The starting design was an antibody Fv seated over the N-terminus and adjoining strands of an Fe-S oxidoreductase from Microbacteriaceae. All structures and binding effects described here were computed, not measured.

Target sequence: MQLGTRWPFGAEPPVSVPASIRPAIADIEAGRADGAGRAWTLTWLEGRPIAELDDGTVVRESIVDLDGGDEDW

Starting design: VH: QVQLVQSGAEVKKPGASVKVSCKASGYKGTYSQTNWVRQATGQGLEWMGWIHPRLNFVGYAQKFQGRVTMTRNTSISTAYMELSSLRSEDTAVYYCARDEPPNDDRDEEYWGQGTTVTVSS VL: QSVLTQPPSVSAAPGQKVTISCSGSSSNKKDAGGSWYQQLPGTAPKLLIYDNDKPASGIPDRFSGSKSGTSATLGITGLQTGDEADYYCGTSDTSQTSSEVFGGGTKLTVL

Predicted complex (target, then binder):
């Protein structure tokens, strides 16, 4: 069963795909010559988007801890 | 051709565990998830959860949280579903299902033949 | 946790058209779209429709899907005796971890 949105490799991601992962998807597509006929699937894990190409490549958000400054220990 | 072959029927006592296997063969590409669905006799479909074939991601239906464990062995293309603390109401046919994105515009979905699990004292 | 409600049964004559409804509790978390499954007696379910209105591979054009608000509809035209089966709607919930929920099923009788 399809648990999330799917779209072809090289196509514009649907509006449901978060902006936070679109640049990484584009970078991967630019670096792949062998993507024709493949598809992305967007799923969600604990509120976070997971985009997966059907060759096993995974794109996730890069999350920077904004309060994780220099705590002295 | 893509095929999902499940392990054979099981008879269990209440309180035991059962582990059902689902072996995939013949697929032309990588796909993202194996889903597990059960169906008691004369009842509807009940989604249990999913596991990623390569990554350590699982999603369980809340009803089964704490009793279900989904695992895989990627080297033999096999997914597993283990249900513990079995009760009579766990008597059902258990299915695995996977999608395979084709080269064309249409998705394909494949289901195993089902595994009958009977829980009786 | 969504609840999908289907009529328990529908019937129609061969060659006729039938629709099967699926009503759900609305959730602002419906990003993945709805699905429809056919289960012939003694067999595993088969995907008919995904993403609200897209036919799965190998599904004849006489099967169609649509969605309006929280309601989904499966349409079957040119009914055949081989269409006699149980039909389930499904929907994905993507609010936390991606998951699926099924309707209670509708038995189609072709008389």
């Amino acid at each position: 069963m399809q648990l999330g949105t799917r779209w072809p490799f090289g196509a514009e991601p649907p509006v449901s795909v978060p902006a936070s992962i679109r640049p990484a998807i584009a970078d991967i597509e630019a670096g792949r010559a062998d993507g024709a006929g493949r598809a992305w699937t967007l799923t969600w894990l604990e509120g976070r988007p997971i985009a997966e190409l059907d060759d096993g490549t995974v794109v996730r958000e890069s999350i920077v801890d904004l309060d994780g400054g220099d705590e002295d220990w | 051709q893509v095929q999902l072959v499940q392990s054979g029927a099981e008879v269990k006592k209440p309180g035991a565990s059962v582990k059902v296997s689902c072996k995939a063969s013949g697929y032309k590409g990588t796909y993202s998830q194996t889903n597990w669905v059960r169906q008691a006799t004369g009842q509807g479909l009940e989604w249990m959860g999913w596991i990623h074939p390569r990554l350590n991601f699982v999603g369980y239906a809340q009803k089964f949280q704490g009793r279900v464990t989904m695992t895989r062995n990627t080297s033999i293309s096999t997914a597993y579903m283990e249900l513990s603390s079995l009760r009579s109401e766990d008597t059902a046919v258990y299915y695995c299902a996977r999608d395979e994105p084709p080269n064309d515009d249409r998705d394909e979905e494949y289901w195993g033949q089902g595994t009958t699990v009977t829980v009786s004292s | 946790q969504s609840v999908l409600t289907q009529p328990p049964s529908v019937s129609a004559a061969p060659g006729q058209k039938v629709t099967i409804s699926c009503s759900g509790s609305s959730s602002n978390k419906k990003d993945a779209g709805g699905s429809w499954y056919q289960q012939l007696p003694g067999t595993a379910p088969k995907l008919l429709i995904y993403d609200n209105d897209k036919p799965a591979s190998g599904i004849p054009d006489r099967f169609s899907g649509s969605k309006s608000g929280t309601s989904a509809t499966l349409g079957i035209t040119g009914l055949q005796t081989g269409d006699e089966a149980d039909y389930y709607c499904g929907t994905s919930d993507t609010s936390q971890t991606s998951s699926e929920v099924f309707g209670g099923g509708t038995k189609l009788t072709v008389l």

Numbering runs sequentially along each chain, without an antibody scheme. Target M1 sat between the variable domains, surrounded by residues including heavy V37, heavy W111 and light F102. Light CDR3 ran alongside target W44 to G47, pairing backbone with backbone. Heavy CDR2 lay against target L3, L45 and I50, while heavy D99 and D107 formed salt bridges with target R6.

## Trial 1: Light 94, 96 and 98

The predicted affinity conferred by light T94→I, Q96→Y and S98→V trailed that of the starting design. Light T94 had rested on target W44, light Q96 had paired with the backbone of target E46 and G47, and light S98 had hydrogen-bonded to target W44. The variant could not be placed reliably. Bulkier side chains may have disturbed this close pairing, and the start remained the working design.

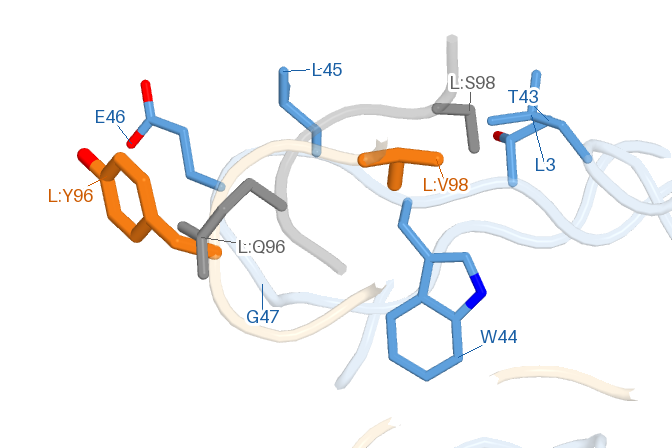
Light Q96→Y and S98→V beside target L3 and T43 to G47, with old side chains gray, new ones orange and target residues blue. Here and below, any dashes link polar atoms that lie close in one sampled model; only those that persist from model to model count as bonds in the text.

## Trial 2: Heavy 101 and light 96

Heavy P101→Y with light Q96→P was predicted to be highly beneficial for binding. The tyrosine kept the contact with target R6 and also reached Q2, plausibly because a broad ring suits long polar side chains. Light P96 traded a backbone hydrogen bond to target E46 for packing and kept the bond to G47. Proline may have steadied the loop, where light S98 now also touched target L3 and T43. Both substitutions entered the working design, their separate contributions unresolved.

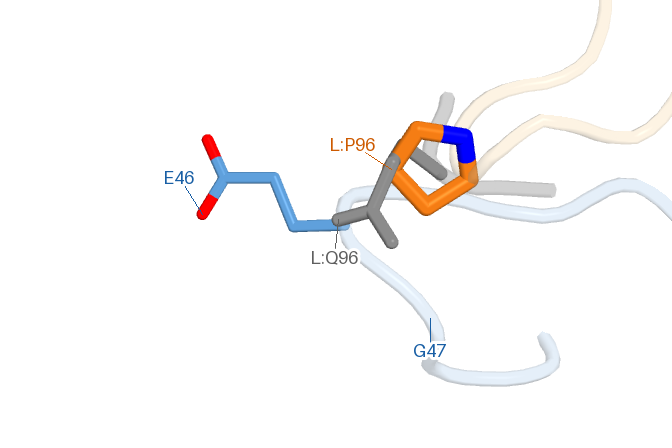
Light Q96→P beside target E46 and G47.

## Trial 3: Heavy 52 and light 97

Heavy H52→Y and light T97→D were predicted to weaken binding greatly. The histidine had hydrogen-bonded to target E52, and the threonine had touched target L45 while bonding to the E46 backbone. No dependable complex emerged. Tyrosine may have been too long for the first site, or aspartate uncomfortable beside a leucine and an acid.

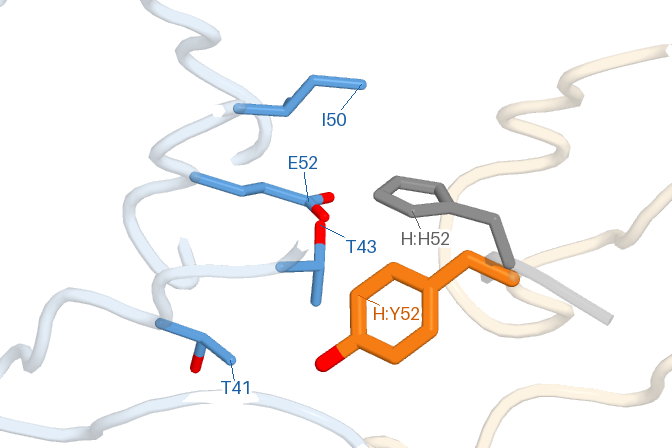
Heavy H52→Y near target T41, T43, I50 and E52.

## Trial 4: Heavy 35 and light 99

With heavy N35→K and light S99→V, modelled affinity fell far below that of the working design. Heavy N35 had lain against target M1 and bonded to its backbone, whereas light S99 only grazed target L3. The variant's binding mode was uncertain, but a long, charged lysine would plausibly fit poorly beside the enclosed methionine.

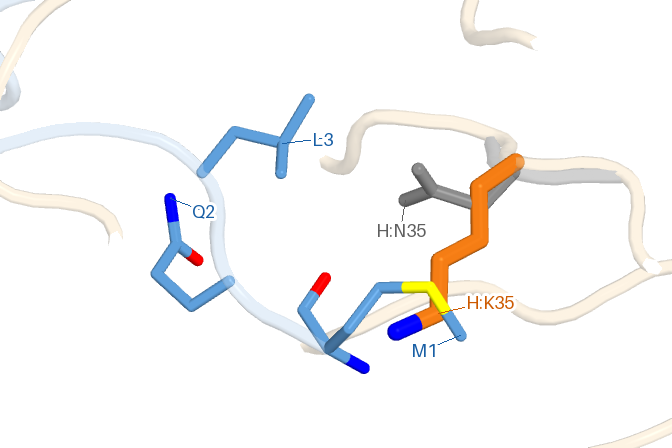
Heavy N35→K, overlaid on the earlier pose, near target M1, Q2 and L3.

## Trial 5: Heavy 31, 54 and 99

Heavy Y31→I, R54→S and D99→Q were computed to be strongly detrimental to binding. Heavy Y31 had covered target T41, E52 and D54, heavy R54 had formed a salt bridge with target E52, and heavy D99 had bonded to the target M1 backbone. No convincing pose remained. Removing both a ring and a positive charge from an acidic patch could explain this, though no substitution was isolated.

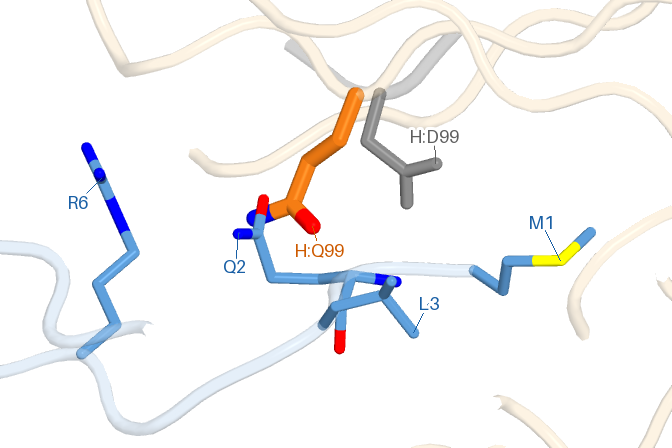
Heavy D99→Q, overlaid on the earlier pose, near target M1, Q2, L3 and R6.

## Trial 6: Heavy 101 and light 97

Heavy Y101→E with light T97→Y was predicted to weaken binding sharply. The first removed the ring lying on target Q2 and R6; the second replaced the compact residue fitted against target L45 and E46. Glutamate might seem a natural partner for arginine, but the model offered no trustworthy arrangement in which to judge that pairing.

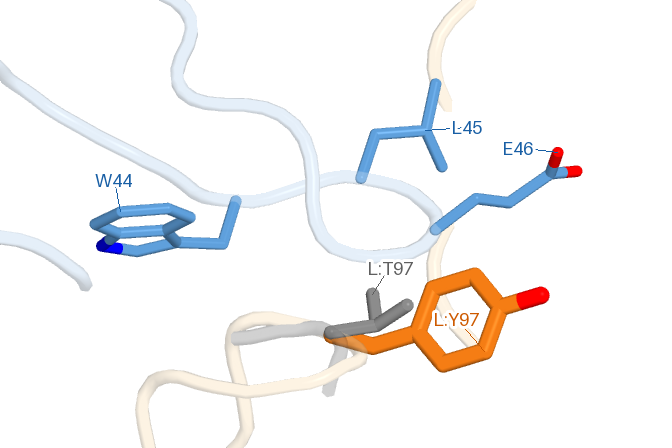
Light T97→Y beside target W44, L45 and E46.

## Trial 7: Heavy 31 and 101

The expected affinity with heavy Y31→H and Y101→D trailed that of the working design. Heavy H31 bonded to the target D54 backbone but gave up the tyrosine's contacts with target T41 and E52. Heavy D101 held neither target Q2 nor R6. Although either change could have contributed, this suggested that reach and surface area mattered more at heavy 101 than complementary charge.

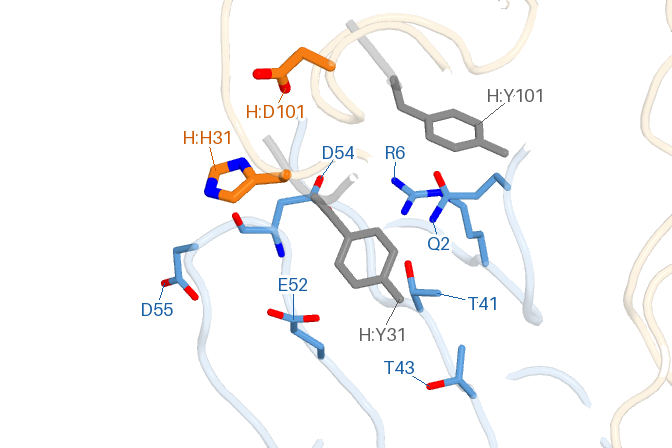
Heavy Y31→H and Y101→D with target Q2, R6, T41, E52 and D54.

## Trial 8: Heavy 54, light 56 and 94

Heavy R54→S with light A56→S and T94→P was predicted to be very detrimental to binding. Light A56 had made no lasting target contact, and light T94 had rested on target W44. The variant had no well-defined placement. Suspicion fell on heavy S54, since serine could not reproduce the arginine's salt bridge to target E52 and was unlikely to reach the D54 backbone.

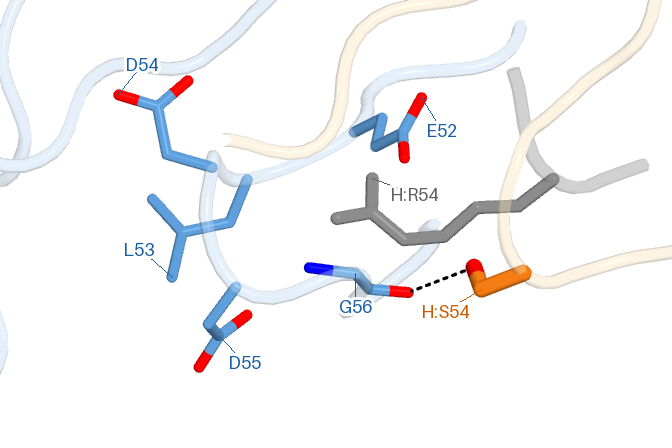
Heavy R54→S beside target E52 to G56.

## Trial 9: Heavy 33, 57 and 100

Heavy Q33→F, F57→L and E100→Y were predicted to strengthen binding. Heavy Q33 had bonded to the target L3 backbone; the phenylalanine instead leaned on target T43, whose methyl group offers a nonpolar surface. Heavy L57 kept target L45 but released I50. Heavy 100 made no persistent contact before or after, so any effect was probably indirect. Nearby, the backbones of heavy D104 and R106 gained hydrogen bonds to target R6 and Q2, respectively. All three substitutions were carried forward, with none individually credited.

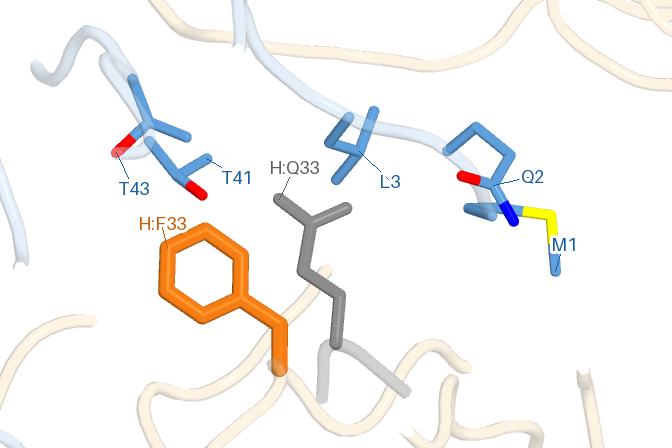
Heavy Q33→F near target M1 to L3, T41 and T43.

## Trial 10: Heavy 103 and light 94

The computed affinity with heavy N103→D and light T94→Q roughly equalled that of the working design. Heavy N103 had only brushed target G37, while the aspartate bonded to target R6 through its own backbone. Light Q94 lay on target W44 as threonine had. The added hydrogen bonding brought no evident benefit, and neither substitution was kept.

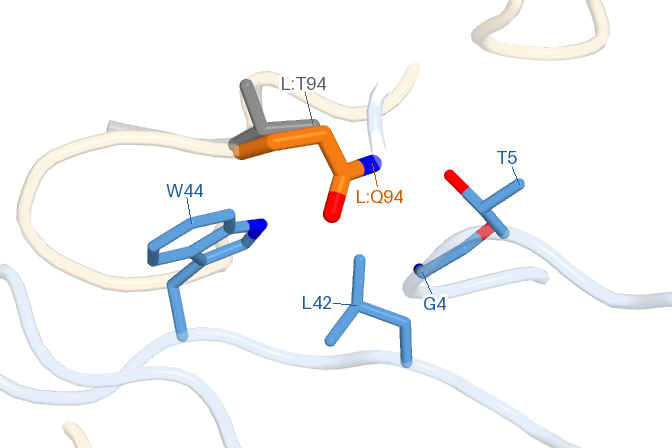
Light T94→Q near target G4, T5, L42 and W44.

## Trial 11: Heavy 103 and 106, light 94

Heavy N103→D and R106→L with light T94→A were predicted to be about neutral for binding. Heavy D103 still skimmed target G37, and even alanine at light 94 reached target W44. Leucine lost heavy R106's contacts with target Q2, L3 and R6, but also removed a positive charge close to R6. Those effects may have cancelled, and the working design stood.

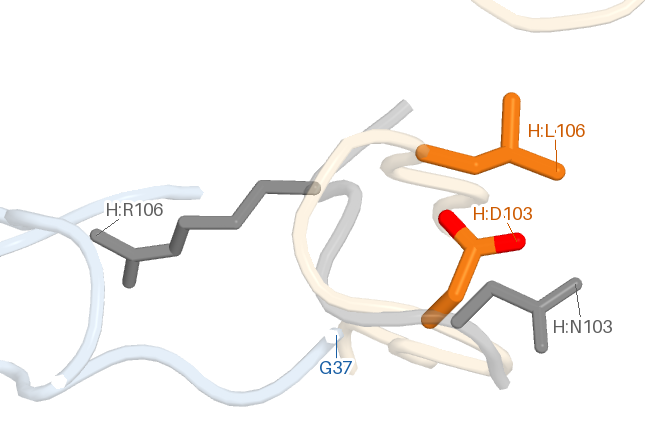
Heavy R106→L and N103→D with target G37, the old binder overlaid on the new pose.

## Trial 12: Heavy 99 and light 99

Heavy D99→I and light S99→M were predicted to weaken binding severely. The aspartate had bonded to the target M1 backbone, and the serine had scarcely met target L3. The new complex was too uncertain to interpret. Branched isoleucine may have fitted badly, or light 99 may have lacked room, as the valine in trial 4 also suggested.

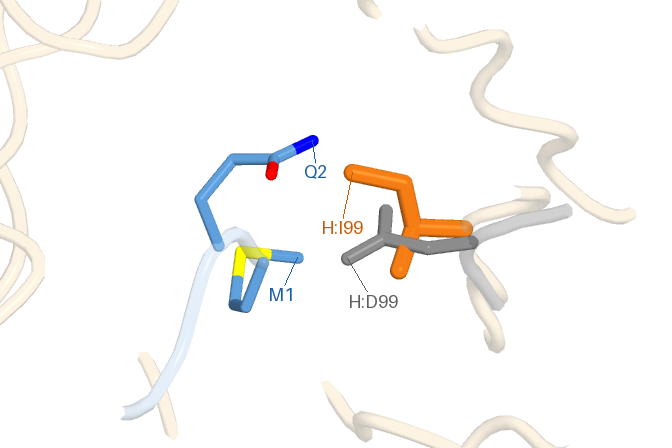
Heavy D99→I, overlaid on the earlier pose, beside target M1 and Q2.

## Trial 13: Heavy 54 and 109

Modelled affinity with heavy R54→F and E109→V lagged far behind that of the working design. Arginine had hydrogen-bonded to the backbone of target G56, and glutamate to that of target M1. Their nonpolar replacements could make neither bond and only skirted the target. The pose shifted, and heavy CDR3 lost bonds to target Q2 and R6, suggesting that one or both polar residues had helped position the Fv.

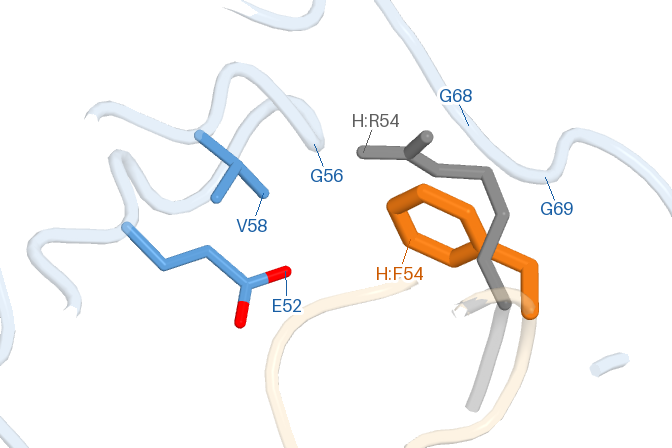
Heavy R54→F near target E52, G56 and V58, the old binder overlaid on the new pose.

## Trial 14: Heavy 99 and 103, light 94

Heavy D99→W and N103→F with light T94→P were computed to be beneficial for binding. Tryptophan replaced the hydrogen bond to target M1 with packing against M1 and Q2. Phenylalanine settled onto target G37, where the absent side chain lets a ring approach the backbone, and light P94 stayed on target W44. Added packing apparently outweighed the backbone bonds lost by heavy D104 and R106, and all three substitutions joined the working design.

Heavy 99 therefore did not require an acid. A broad ring may have offered what glutamine and isoleucine could not, or their companion substitutions may have caused the earlier losses. Likewise, light P94 now looked an unlikely sole culprit in trial 8.

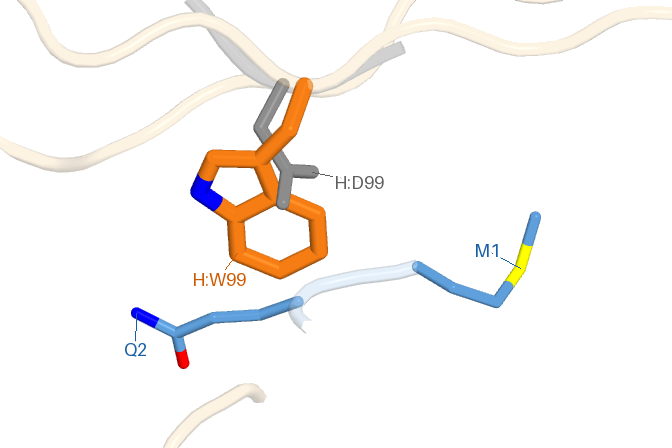
Heavy D99→W beside target M1 and Q2.

## Trial 15: Heavy 31 and light 98

Heavy Y31→I with light S98→P was predicted to weaken binding greatly. Isoleucine lost the tyrosine's contact with target E52 and merely grazed R6. Proline, having neither an amide hydrogen nor a hydroxyl, lost the serine's bonds to target W44 and rested on L3. The Fv shifted, breaking the hydrogen bonds from heavy H52 and R54, perhaps because light CDR3 no longer held it in register.

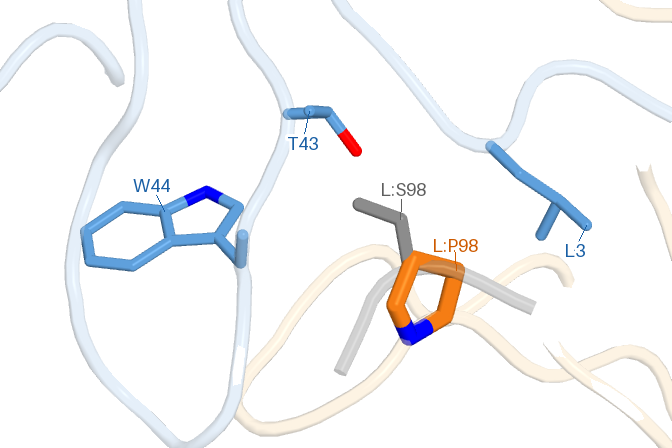
Light S98→P near target L3, T43 and W44.

## Trial 16: Light 31 and 100

The predicted affinity with light D31→S and E100→D fell far short of the working design's. Light D31 had touched target T5 and hydrogen-bonded to S16, while light E100 had flanked target M1. Neither shorter replacement kept a stable contact, and the pose moved, taking heavy W50 and L57 off target L45. At light 100, preserving charge without length did not preserve the contact.

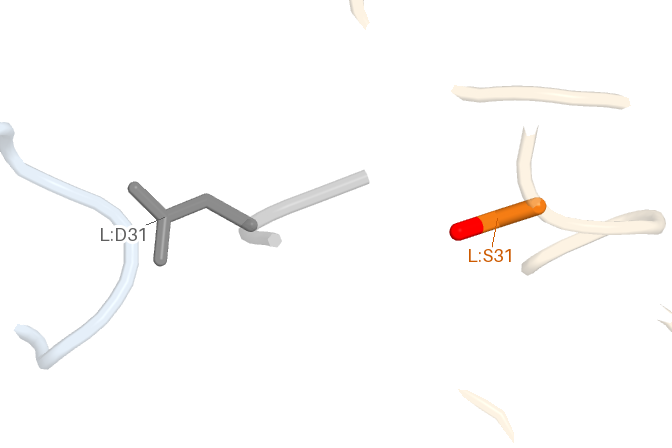
Light D31→S, the old binder overlaid on the new pose, with no target residue near enough to draw.

## What the predictions favor

The best design came from trial 14 and was predicted to bind far better than the start. It carried heavy Q33→F, F57→L, D99→W, E100→Y, P101→Y and N103→F, with light T94→P and Q96→P.

Final design: VH: QVQLVQSGAEVKKPGASVKVSCKASGYKGTYSFTNWVRQATGQGLEWMGWIHPRLNLVGYAQKFQGRVTMTRNTSISTAYMELSSLRSEDTAVYYCARWYYPFDDRDEEYWGQGTTVTVSS VL: QSVLTQPPSVSAAPGQKVTISCSGSSSNKKDAGGSWYQQLPGTAPKLLIYDNDKPASGIPDRFSGSKSGTSATLGITGLQTGDEADYYCGTSDPSPTSSEVFGGGTKLTVL

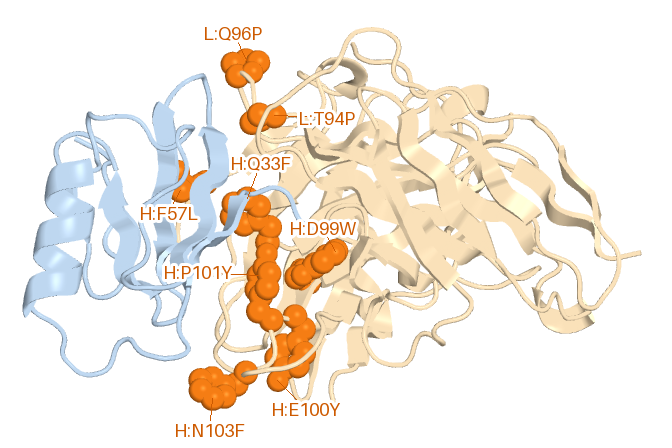
The final complex, with the target pale blue, the binder pale orange and side chains that differ from the start as orange spheres.

Because substitutions came in groups, preferences at single positions remain inferences. The predictions favored enclosing target M1 with heavy N35, V37, W99 and W111 and light E100 and F102, while heavy E109 held its backbone. Around that pocket they favored aromatic surfaces: heavy F33 on target L3 and T43, heavy Y101 on target R6, and heavy F103 on target G37.

Along target W44 to G47, they favored close backbone pairing through light P96, T97 and S98, whereas light 94 accepted several side chains. Near target E52 and G56, they preferred a ring at heavy 31, a hydrogen-bonding histidine at heavy 52 and a long, positive donor at heavy 54.

They disfavored combinations that put acids at heavy 101, lysine at heavy 35, bulkier residues at light 97 to 99, or shorter ones at light 31 and 100. Nonpolar replacements tended to fare well where they added packing, and poorly where they removed a polar anchor and supplied little in return.